# Tuning an antibody Fv against a Chromobacteriaceae aminotransferase-domain protein

The starting design was an antibody Fv modelled against an aminotransferase class I/class II domain-containing protein from Chromobacteriaceae, possibly a single domain of it.

Target: MHHAQENETTPLFARTAERLTKEFLCGLSALQRMKSEIDRCERIASDIASHGLNVTPLYSSQTGLEIYVRDADDEQAHRAIVQAAQSAELSVLPQPGSASYLLLPSLATPGNPRAITVWRA

Starting Fv: VH: QVQLQQPGAELVKPGASVKLSCKASGYTSRHYIIHWVKQRPGRGLEWIGRIFPLLGFIKYNEKFKSKATLTVDKPSSTAYMQLSSLTSEDSAVYYCARASLASGGALEYWGQGTTLTVSS VL: QAVVTQESALTTSPGETVTLTCRSSTGVKGGRKPVNWVQEKPDHLFTGLIGGTNYRVPGVPARFSGSLIGDKAALTITGAQTEDEAIYFCALYRRNRYVFGGGTKLTVL

Modelled complex:
């Protein structure tokens, strides 16, 4: 689809609609580049959920990959998270005094876009 | 820093409902939790419930489950607690307090409280 | 269903170390570190001091510390100051719930 008939006098409504459409398409392209990592995050979330836990995976370009474990017993959640990370061959970085877990691919740093943060919410 | 703003007082009739507000100002992270706490004169503190605004996760104290309804308006950073079917037992000071998922449950910041008077 | 018990009142002097305790019928121990401490100053001014049993909230003076002593949680004020005169509540935080103690009135004379 192209706007060959639009010119410099295009009405403001139409120009605004075109800008929003372009931003949307750019966002979809960026999302597609993350597909494999999002799918992996979802599989890990499903693994955690299989332990009888209520789990919500989430992704945004601003916060990266996250998994929220709702209202769980601390020990149950801990074991489920550690087991799911081990099954996915991810390292679990300790977060002392925190309700969170950082799951990393090997040799990755905490800022790595493939990192997954798991929150006990 | 973070401040939680609550109205100072509310006067309502028995049987009515009231909606108490708690507006956060200053920077707030997306991982904050808003808790609500009741204090009656000469009594300790009673936890009413909490809301996690990001995903809408709510948990109530069973004592308050039919009394209180927690909501949040994320764009305005305002949490609400509606109290229904008010009686004199609901006259109290009601606080909102903020915790973070990262802070081990610390109730770091508190509002000044709203004094609710239920009077015929 | 926990019952959380605190001293009703304690008196100390400026510069002394005072320890407030918090006991629960369901226990205060565990790797989850469930105990929190809150200070109430006159005119309903509440401030969080300690979370996770021993984590001091940023901005809280270093003279406040949390710990476990035997089967109790403790809030220790090392070198109490006159402005520390307040009511101190402990609370168990477990599975997204709080249960508050009755509070300890600390007098600094």
């Amino acid at each position: 689809m192209h706007h060959a008939q639009e010119n410099e006098t295009t009405p403001l409504f139409a120009r605004t609609a075109e800008r929003l459409t372009k931003e949307f398409l750019c966002g979809l392209s960026a999302l597609q580049r993350m597909k494999s990592e999002i799918d992996r995050c979802e599989r890990i979330a499903s693994d955690i959920a299989s332990h009888g836990l209520n789990v919500t995976p989430l992704y945004s370009s601003q916060t990266g990959l996250e998994i929220y474990v709702r209202d769980a017993d601390d020990e149950q959640a801990h074991r489920a998270i550690v087991q799911a990370a081990q099954s996915a061959e991810l390292s679990v970085l300790p977060q002392p005094g925190s309700a969170s877990y950082l799951l990393l691919p090997s040799l990755a740093t905490p800022g790595n876009p493939r990192a997954i943060t798991v929150w006990r919410a | 820093q973070v401040q939680l703003q609550q109205p100072g007082a509310e006067l309502v009739k028995p049987g009515a409902s009231v909606k108490l507000s708690c507006k956060a100002s200053g920077y707030t992270s997306r991982h904050y939790i808003i808790h609500w706490v009741k204090q009656r004169p000469g009594r300790g503190l009673e936890w009413i419930g909490r809301i996690f605004p990001l995903l809408g996760f709510i948990k109530y104290n069973e004592k308050f489950k039919s009394k209180a309804t927690l909501t949040v308006d994320k764009p305005s950073s305002t949490a609400y607690m509606q109290l229904s079917s008010l009686t004199s037992e609901d006259s109290a000071v009601y606080y909102c307090a903020r915790a973070s998922l990262a802070s081990g449950g610390a109730l770091e910041y508190w509002g000044q409280g709203t004094t609710l008077t239920v009077s015929s | 269903q926990a019952v959380v018990t605190q001293e009703s009142a304690l008196t100390t002097s400026p510069g002394e170390t005072v320890t407030l305790t918090c006991r629960s019928s369901t226990g205060v121990k565990g790797g989850r570190k469930p105990v929190n401490w809150v200070q109430e100053k006159p005119d309903h001014l509440f401030t969080g001091l300690i979370g996770g049993t021993n984590y001091r909230v940023p901005g809280v003076p270093a003279r406040f510390s949390g710990s476990l002593i035997g089967d109790k949680a403790a809030l220790t004020i090392t070198g109490a100051q006159t402005e520390d005169e307040a009511i101190y509540f402990c609370a168990l935080y477990r599975r997204n719930r709080y249960v508050f103690g009755g509070g300890t009135k600390l007098t600094v004379l």

All structures and outcomes here were computed, and none was measured in an experiment. Numbering runs sequentially along each chain. Antibody residues carry VH or VL, and all others belong to the target.

The Fv sat mainly on the target's strands. In CDR-H2, VH F52, VH L54 and VH L55 surrounded Y68, while VH F57 lay against R70 and A121. From CDR-H1, VH R30 and VH H31 made polar contacts with E66 and Y68, and in CDR-H3, VH L101 rested on W119 and A121. Salt bridges joined VH K59 to D71 and VL R32 to E75.

Each candidate was compared with the best design so far, called the parent sequence.

## 1. VH R50->K and VL R32->M

This candidate scored about level with the parent sequence and was not kept. The arginine at VH 50 had only grazed A121, whereas lysine bonded to its backbone and formed a salt bridge with D71. Methionine at VL 32 gave up the salt bridge to E75 and the packing on D74. One charge pair may simply have offset the other.

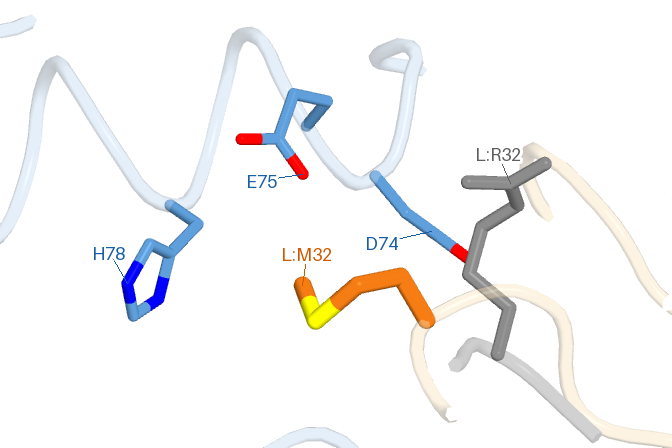
VL R32->M near D74, E75 and H78, with the old side chain gray, the new one orange and target residues blue. Dashes in these pictures mark polar contacts in a single prediction; a bond that most other predictions lack is treated as absent in the text.

## 2. VH S103->Q and VL R32->H

The prediction was essentially unchanged, so the parent sequence stayed. At VH 103, a glancing contact with G97 became a hydrogen bond between backbones. Histidine at VL 32 still lay against D74 but lacked the salt bridge to E75, again suggesting that this peripheral pair was dispensable.

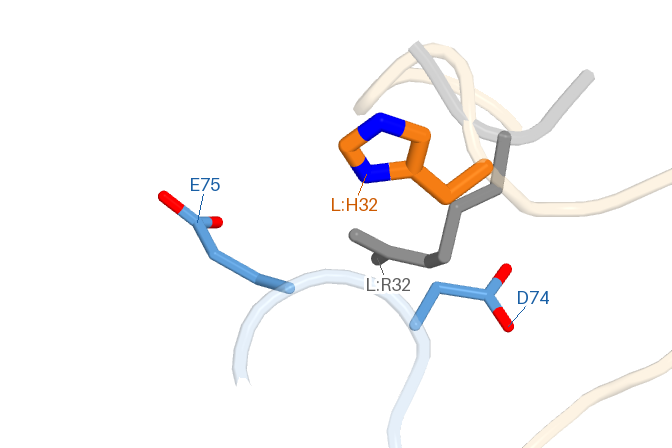
VL R32->H beside D74 and E75.

## 3. VH F57->Q and VH I58->E

These changes brought a large predicted loss. The candidate could not be placed reliably on the target, so its contacts are unknown. VH F57 had covered R70 and A121, while VH I58 had hardly reached R70. Losing the aromatic face is a plausible cause, although the new negative charge may also have mattered.

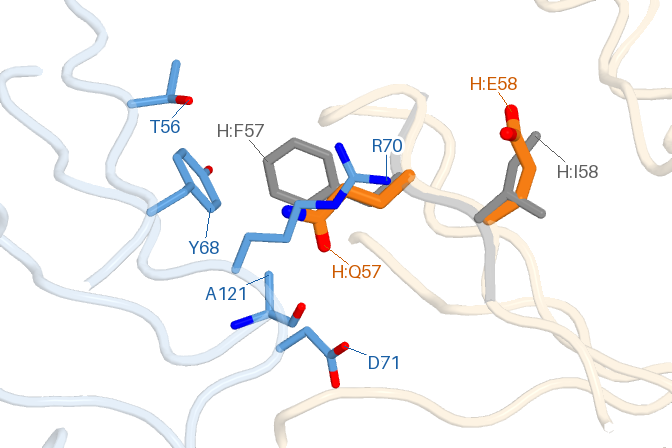
VH F57->Q and VH I58->E laid onto the parent's pose, near Y68, R70, D71 and A121.

## 4. VH K59->V and VH L101->I

The pair scored about the same as the parent sequence and was set aside. Valine at VH 59 still touched D71 but could not pair with its charge, and VL R97 took up that role. Isoleucine at VH 101 kept W119 while losing A121 and the backbone bond to A99. Some compensation around D71 seems likely.

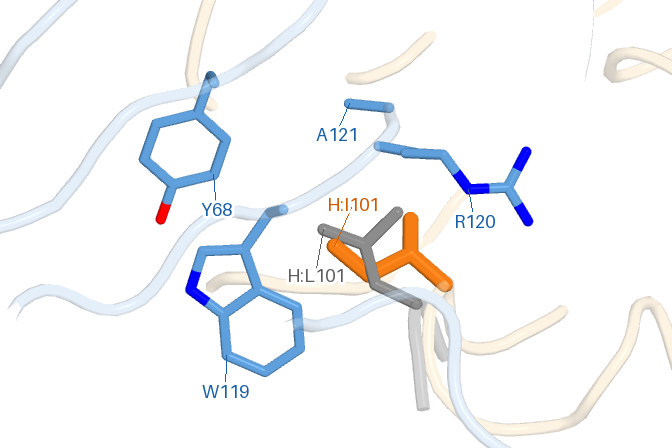
VH L101->I with Y68, W119, R120 and A121.

## 5. VH R30->K and VH G104->N

This candidate scored above the parent sequence and replaced it. Lysine at VH 30 preserved the salt bridge to E66 and the packing on T63, but hydrogen-bonded to T63 in place of Y68. Asparagine at VH 104 brushed A99 and R120 as well as G97, which the glycine had already skimmed. Lysine may have suited the T63 and E66 site better, but the two changes cannot be separated.

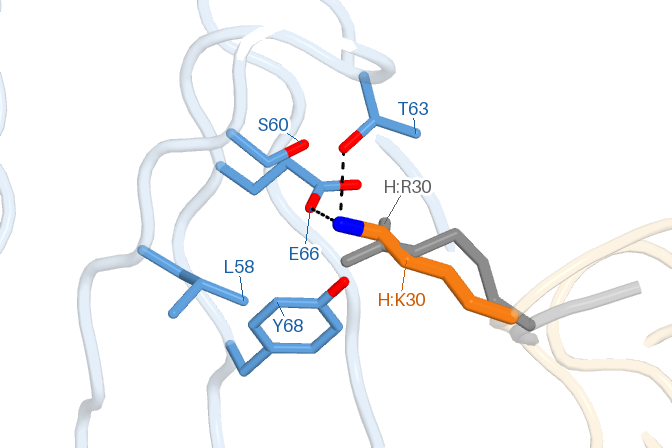
VH R30->K among T63, E66 and Y68.

## 6. VH H31->F and VH F57->W

The result was a predicted loss, and neither change was kept. VH H31 had been hydrogen-bonding to E66, Y68 and W119. Phenylalanine, with no ring nitrogens, could only rest against T63, E66 and W119. Tryptophan at VH 57 kept R70 and A121 and spread onto T56, Y68 and V69. The lost polar network probably outweighed that broader coverage.

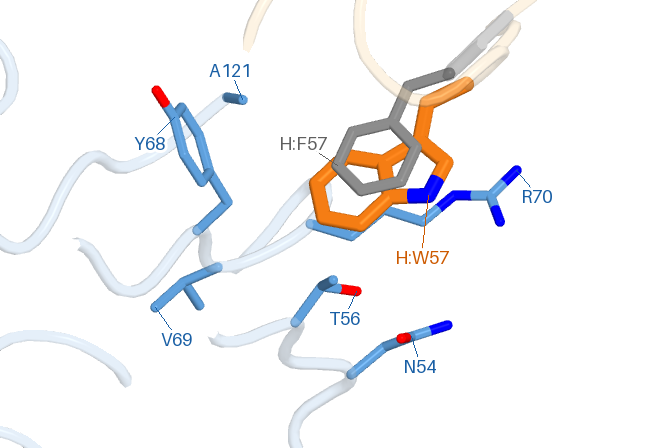
VH F57->W over T56, Y68, V69, R70 and A121.

## 7. VH L54->A and VH L55->G

This candidate fell far below the parent sequence, with no dependable bound arrangement. The leucines had jointly covered T56, L58 and Y68. Trimming both presumably removed much of the hydrophobic contact there, and glycine may also have loosened the loop.

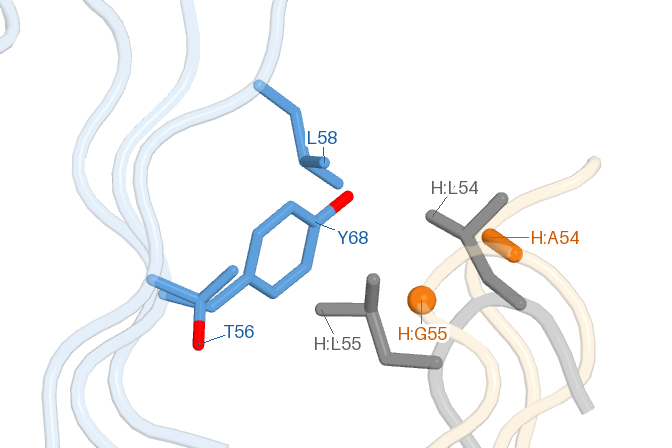
VH L54->A and VH L55->G facing T56, L58 and Y68.

## 8. VH F57->M and VH A102->Y

A large predicted loss followed, and the docking was too uncertain to interpret. Methionine removed the flat ring from R70 and A121. Tyrosine added bulk at VH 102, where alanine already just reached G97, S98 and W119. Poorer packing, crowding or both could have been responsible.

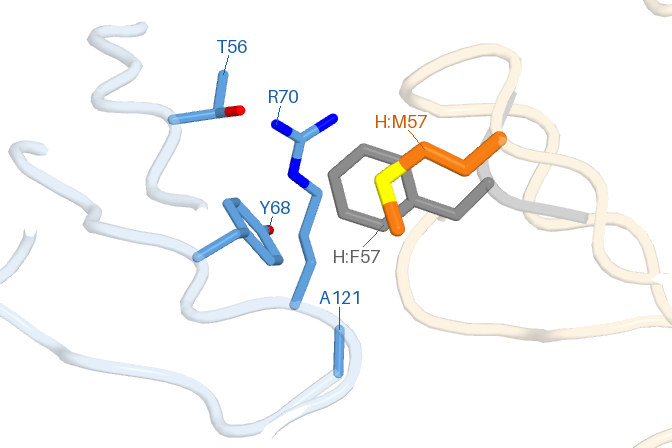
VH F57->M near T56, Y68, R70 and A121.

## 9. VH F57->W and VL R95->I

Together these gave a predicted gain and were carried forward. The indole again extended the phenylalanine's footprint to T56, Y68 and V69, this time with VH H31 intact. Isoleucine at VL 95 lost the arginine's bond to the D71 backbone and only skimmed that loop. VH K59 also let go of D71, while VH N104 settled against S98. The larger aromatic surface is the likeliest explanation, though it was never tested alone.

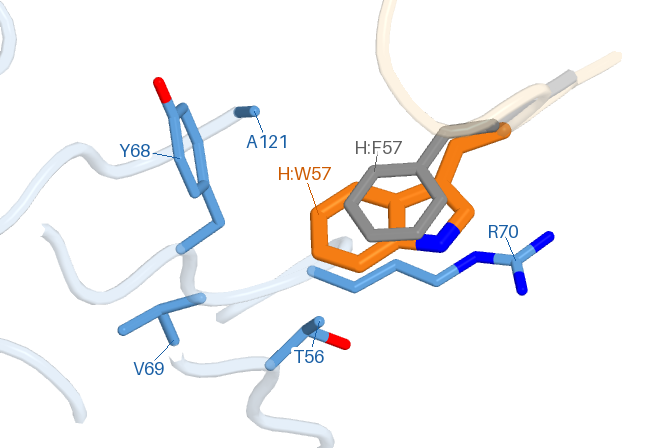
VH F57->W against T56, Y68, V69, R70 and A121.

## 10. VH L55->R and VL I95->F

This combination scored below the parent sequence and was dropped. Arginine at VH 55 left T56, lay against L58 and Y68, hydrogen-bonded to Y68 and formed a salt bridge with E66. Meanwhile VH K30 lost both T63 and E66, so the new charge seems to have displaced an existing partner. Phenylalanine at VL 95 made firmer contact with D73 than isoleucine had.

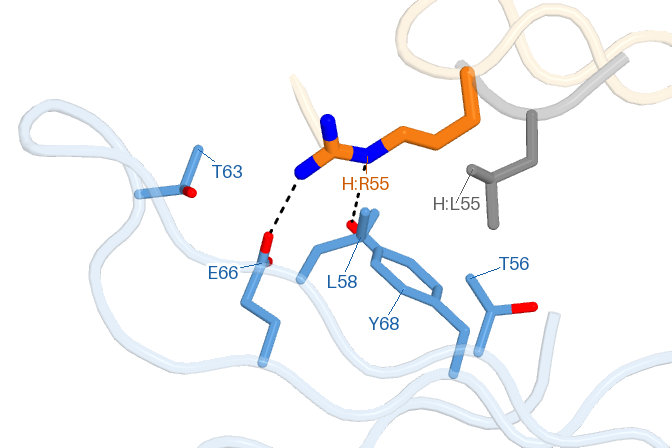
VH L55->R among T56, L58, T63, E66 and Y68.

## 11. VH L55->V and VL P34->L

The outcome was a predicted loss, leaving the parent sequence in place. Valine at VH 55 retained T56 and Y68, and leucine at VL 34 lost only the proline's faint contact with D74. Elsewhere, VH H31 lost its bond to W119. These contacts do not clearly explain the drop.

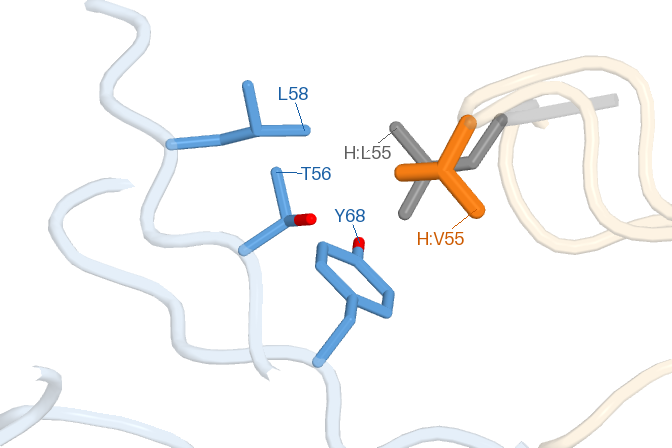
VH L55->V beside T56, L58 and Y68.

## 12. VH G105->F, VL R32->G and VL N96->A

The triple change scored above the parent sequence and took its place. Glycine at VH 105 had made no lasting contact, whereas phenylalanine lay across A99, R120 and A121. Glycine at VL 32 gave up packing on D74 and H78. Alanine at VL 96 traded hydrogen bonds to D71 and the A121 backbone for simple contact with D71.

Nearby, VH K59 regained its salt bridge to D71 and VH N104 bonded to R120. The added ring plausibly drove the gain, but the smaller VL side chains may have helped the Fv settle.

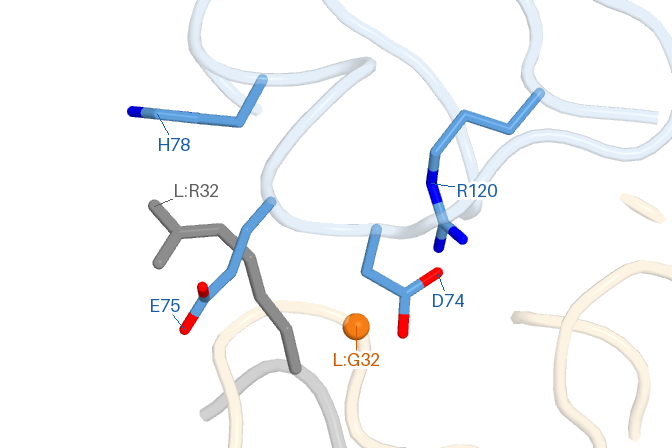
VL R32->G near D74, E75, H78 and R120.

## 13. VH I58->G, VH L101->Y and VH F105->S

This candidate scored far below the parent sequence. Serine at VH 105 vacated the surface over A99, R120 and A121. Tyrosine at VH 101 touched A99 and W119 but lost A121 and the backbone bond to A99. VH 58 gained a backbone hydrogen bond to R70, while VH R50 lost its salt bridge to D71 and both CDR-H2 leucines left L58. Disrupted CDR-H3 packing probably loosened the wider interface.

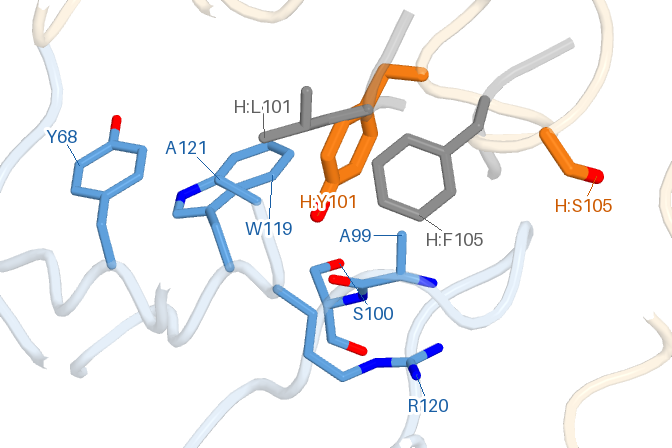
VH L101->Y and VH F105->S around A99, W119, R120 and A121.

## 14. VH I34->M and VH N104->H

These changes produced a predicted loss and were not kept. Neither residue at VH 34 engaged the target steadily. Histidine at VH 104 lay against G97 and S98 but lost the asparagine's hydrogen bonds to R120 and the G97 backbone. The small amide likely fitted better, although an internal effect of the methionine remains possible.

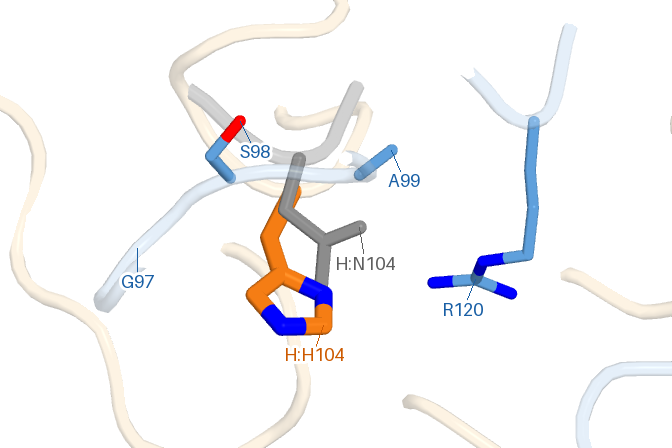
VH N104->H with G97, S98, A99 and R120.

## 15. VH W57->Q and VH N104->M

The predicted loss was large, and the parent sequence stood. Glutamine at VH 57 hydrogen-bonded to D71 but abandoned the tryptophan's whole footprint. Methionine at VH 104 kept the backbone bond to G97 and lay along G97 to A99, but lost the bond to R120. VH F105 also came away from R120. Every candidate lacking a ring at VH 57 fared far worse, which implicates that position, though each carried another change.

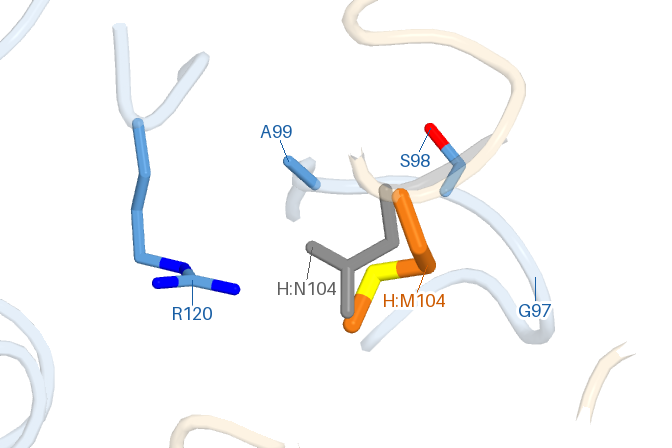
VH N104->M beside G97, S98, A99 and R120.

## The final design and what the target favors

Candidate 12 was the best overall, scoring far above the start with a confidently predicted interface. It carried VH R30->K, VH F57->W, VH G104->N and VH G105->F, together with VL R32->G, VL R95->I and VL N96->A.

Final Fv: VH: QVQLQQPGAELVKPGASVKLSCKASGYTSKHYIIHWVKQRPGRGLEWIGRIFPLLGWIKYNEKFKSKATLTVDKPSSTAYMQLSSLTSEDSAVYYCARASLASNFALEYWGQGTTLTVSS VL: QAVVTQESALTTSPGETVTLTCRSSTGVKGGGKPVNWVQEKPDHLFTGLIGGTNYRVPGVPARFSGSLIGDKAALTITGAQTEDEAIYFCALYRIARYVFGGGTKLTVL

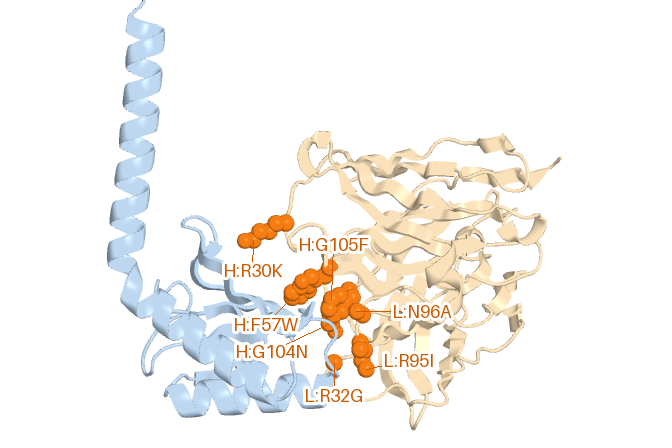
The whole final complex, with the target pale blue, the binder pale orange and side chains that differ from the start as orange spheres.

The predictions favored an interface carried by VH. The surface spanning T56, L58, Y68, R70 and A121 suited a broad aromatic at VH 57, with tryptophan in the best design, alongside leucines at VH 54 and VH 55 and the unchanged VH F52. Around A99, W119, R120 and A121, they favored an aliphatic residue at VH 101, phenylalanine at VH 105 and a hydrogen-bonding asparagine at VH 104.

At the polar edges, the best model placed lysine at VH 30 by T63 and E66, histidine at VH 31 among E66, Y68 and W119, and positive charges at VH 50 and VH 59 by D71. The VL contacts were more forgiving, particularly at VL 32.

Because changes came in groups, each preference is an inference. The predictions argued against removing the rings at VH 57 or VH 105, shrinking the CDR-H2 leucines, adding a rival charge at VH 55, or trading the hydrogen bonds at VH 31 and VH 104 for packing alone.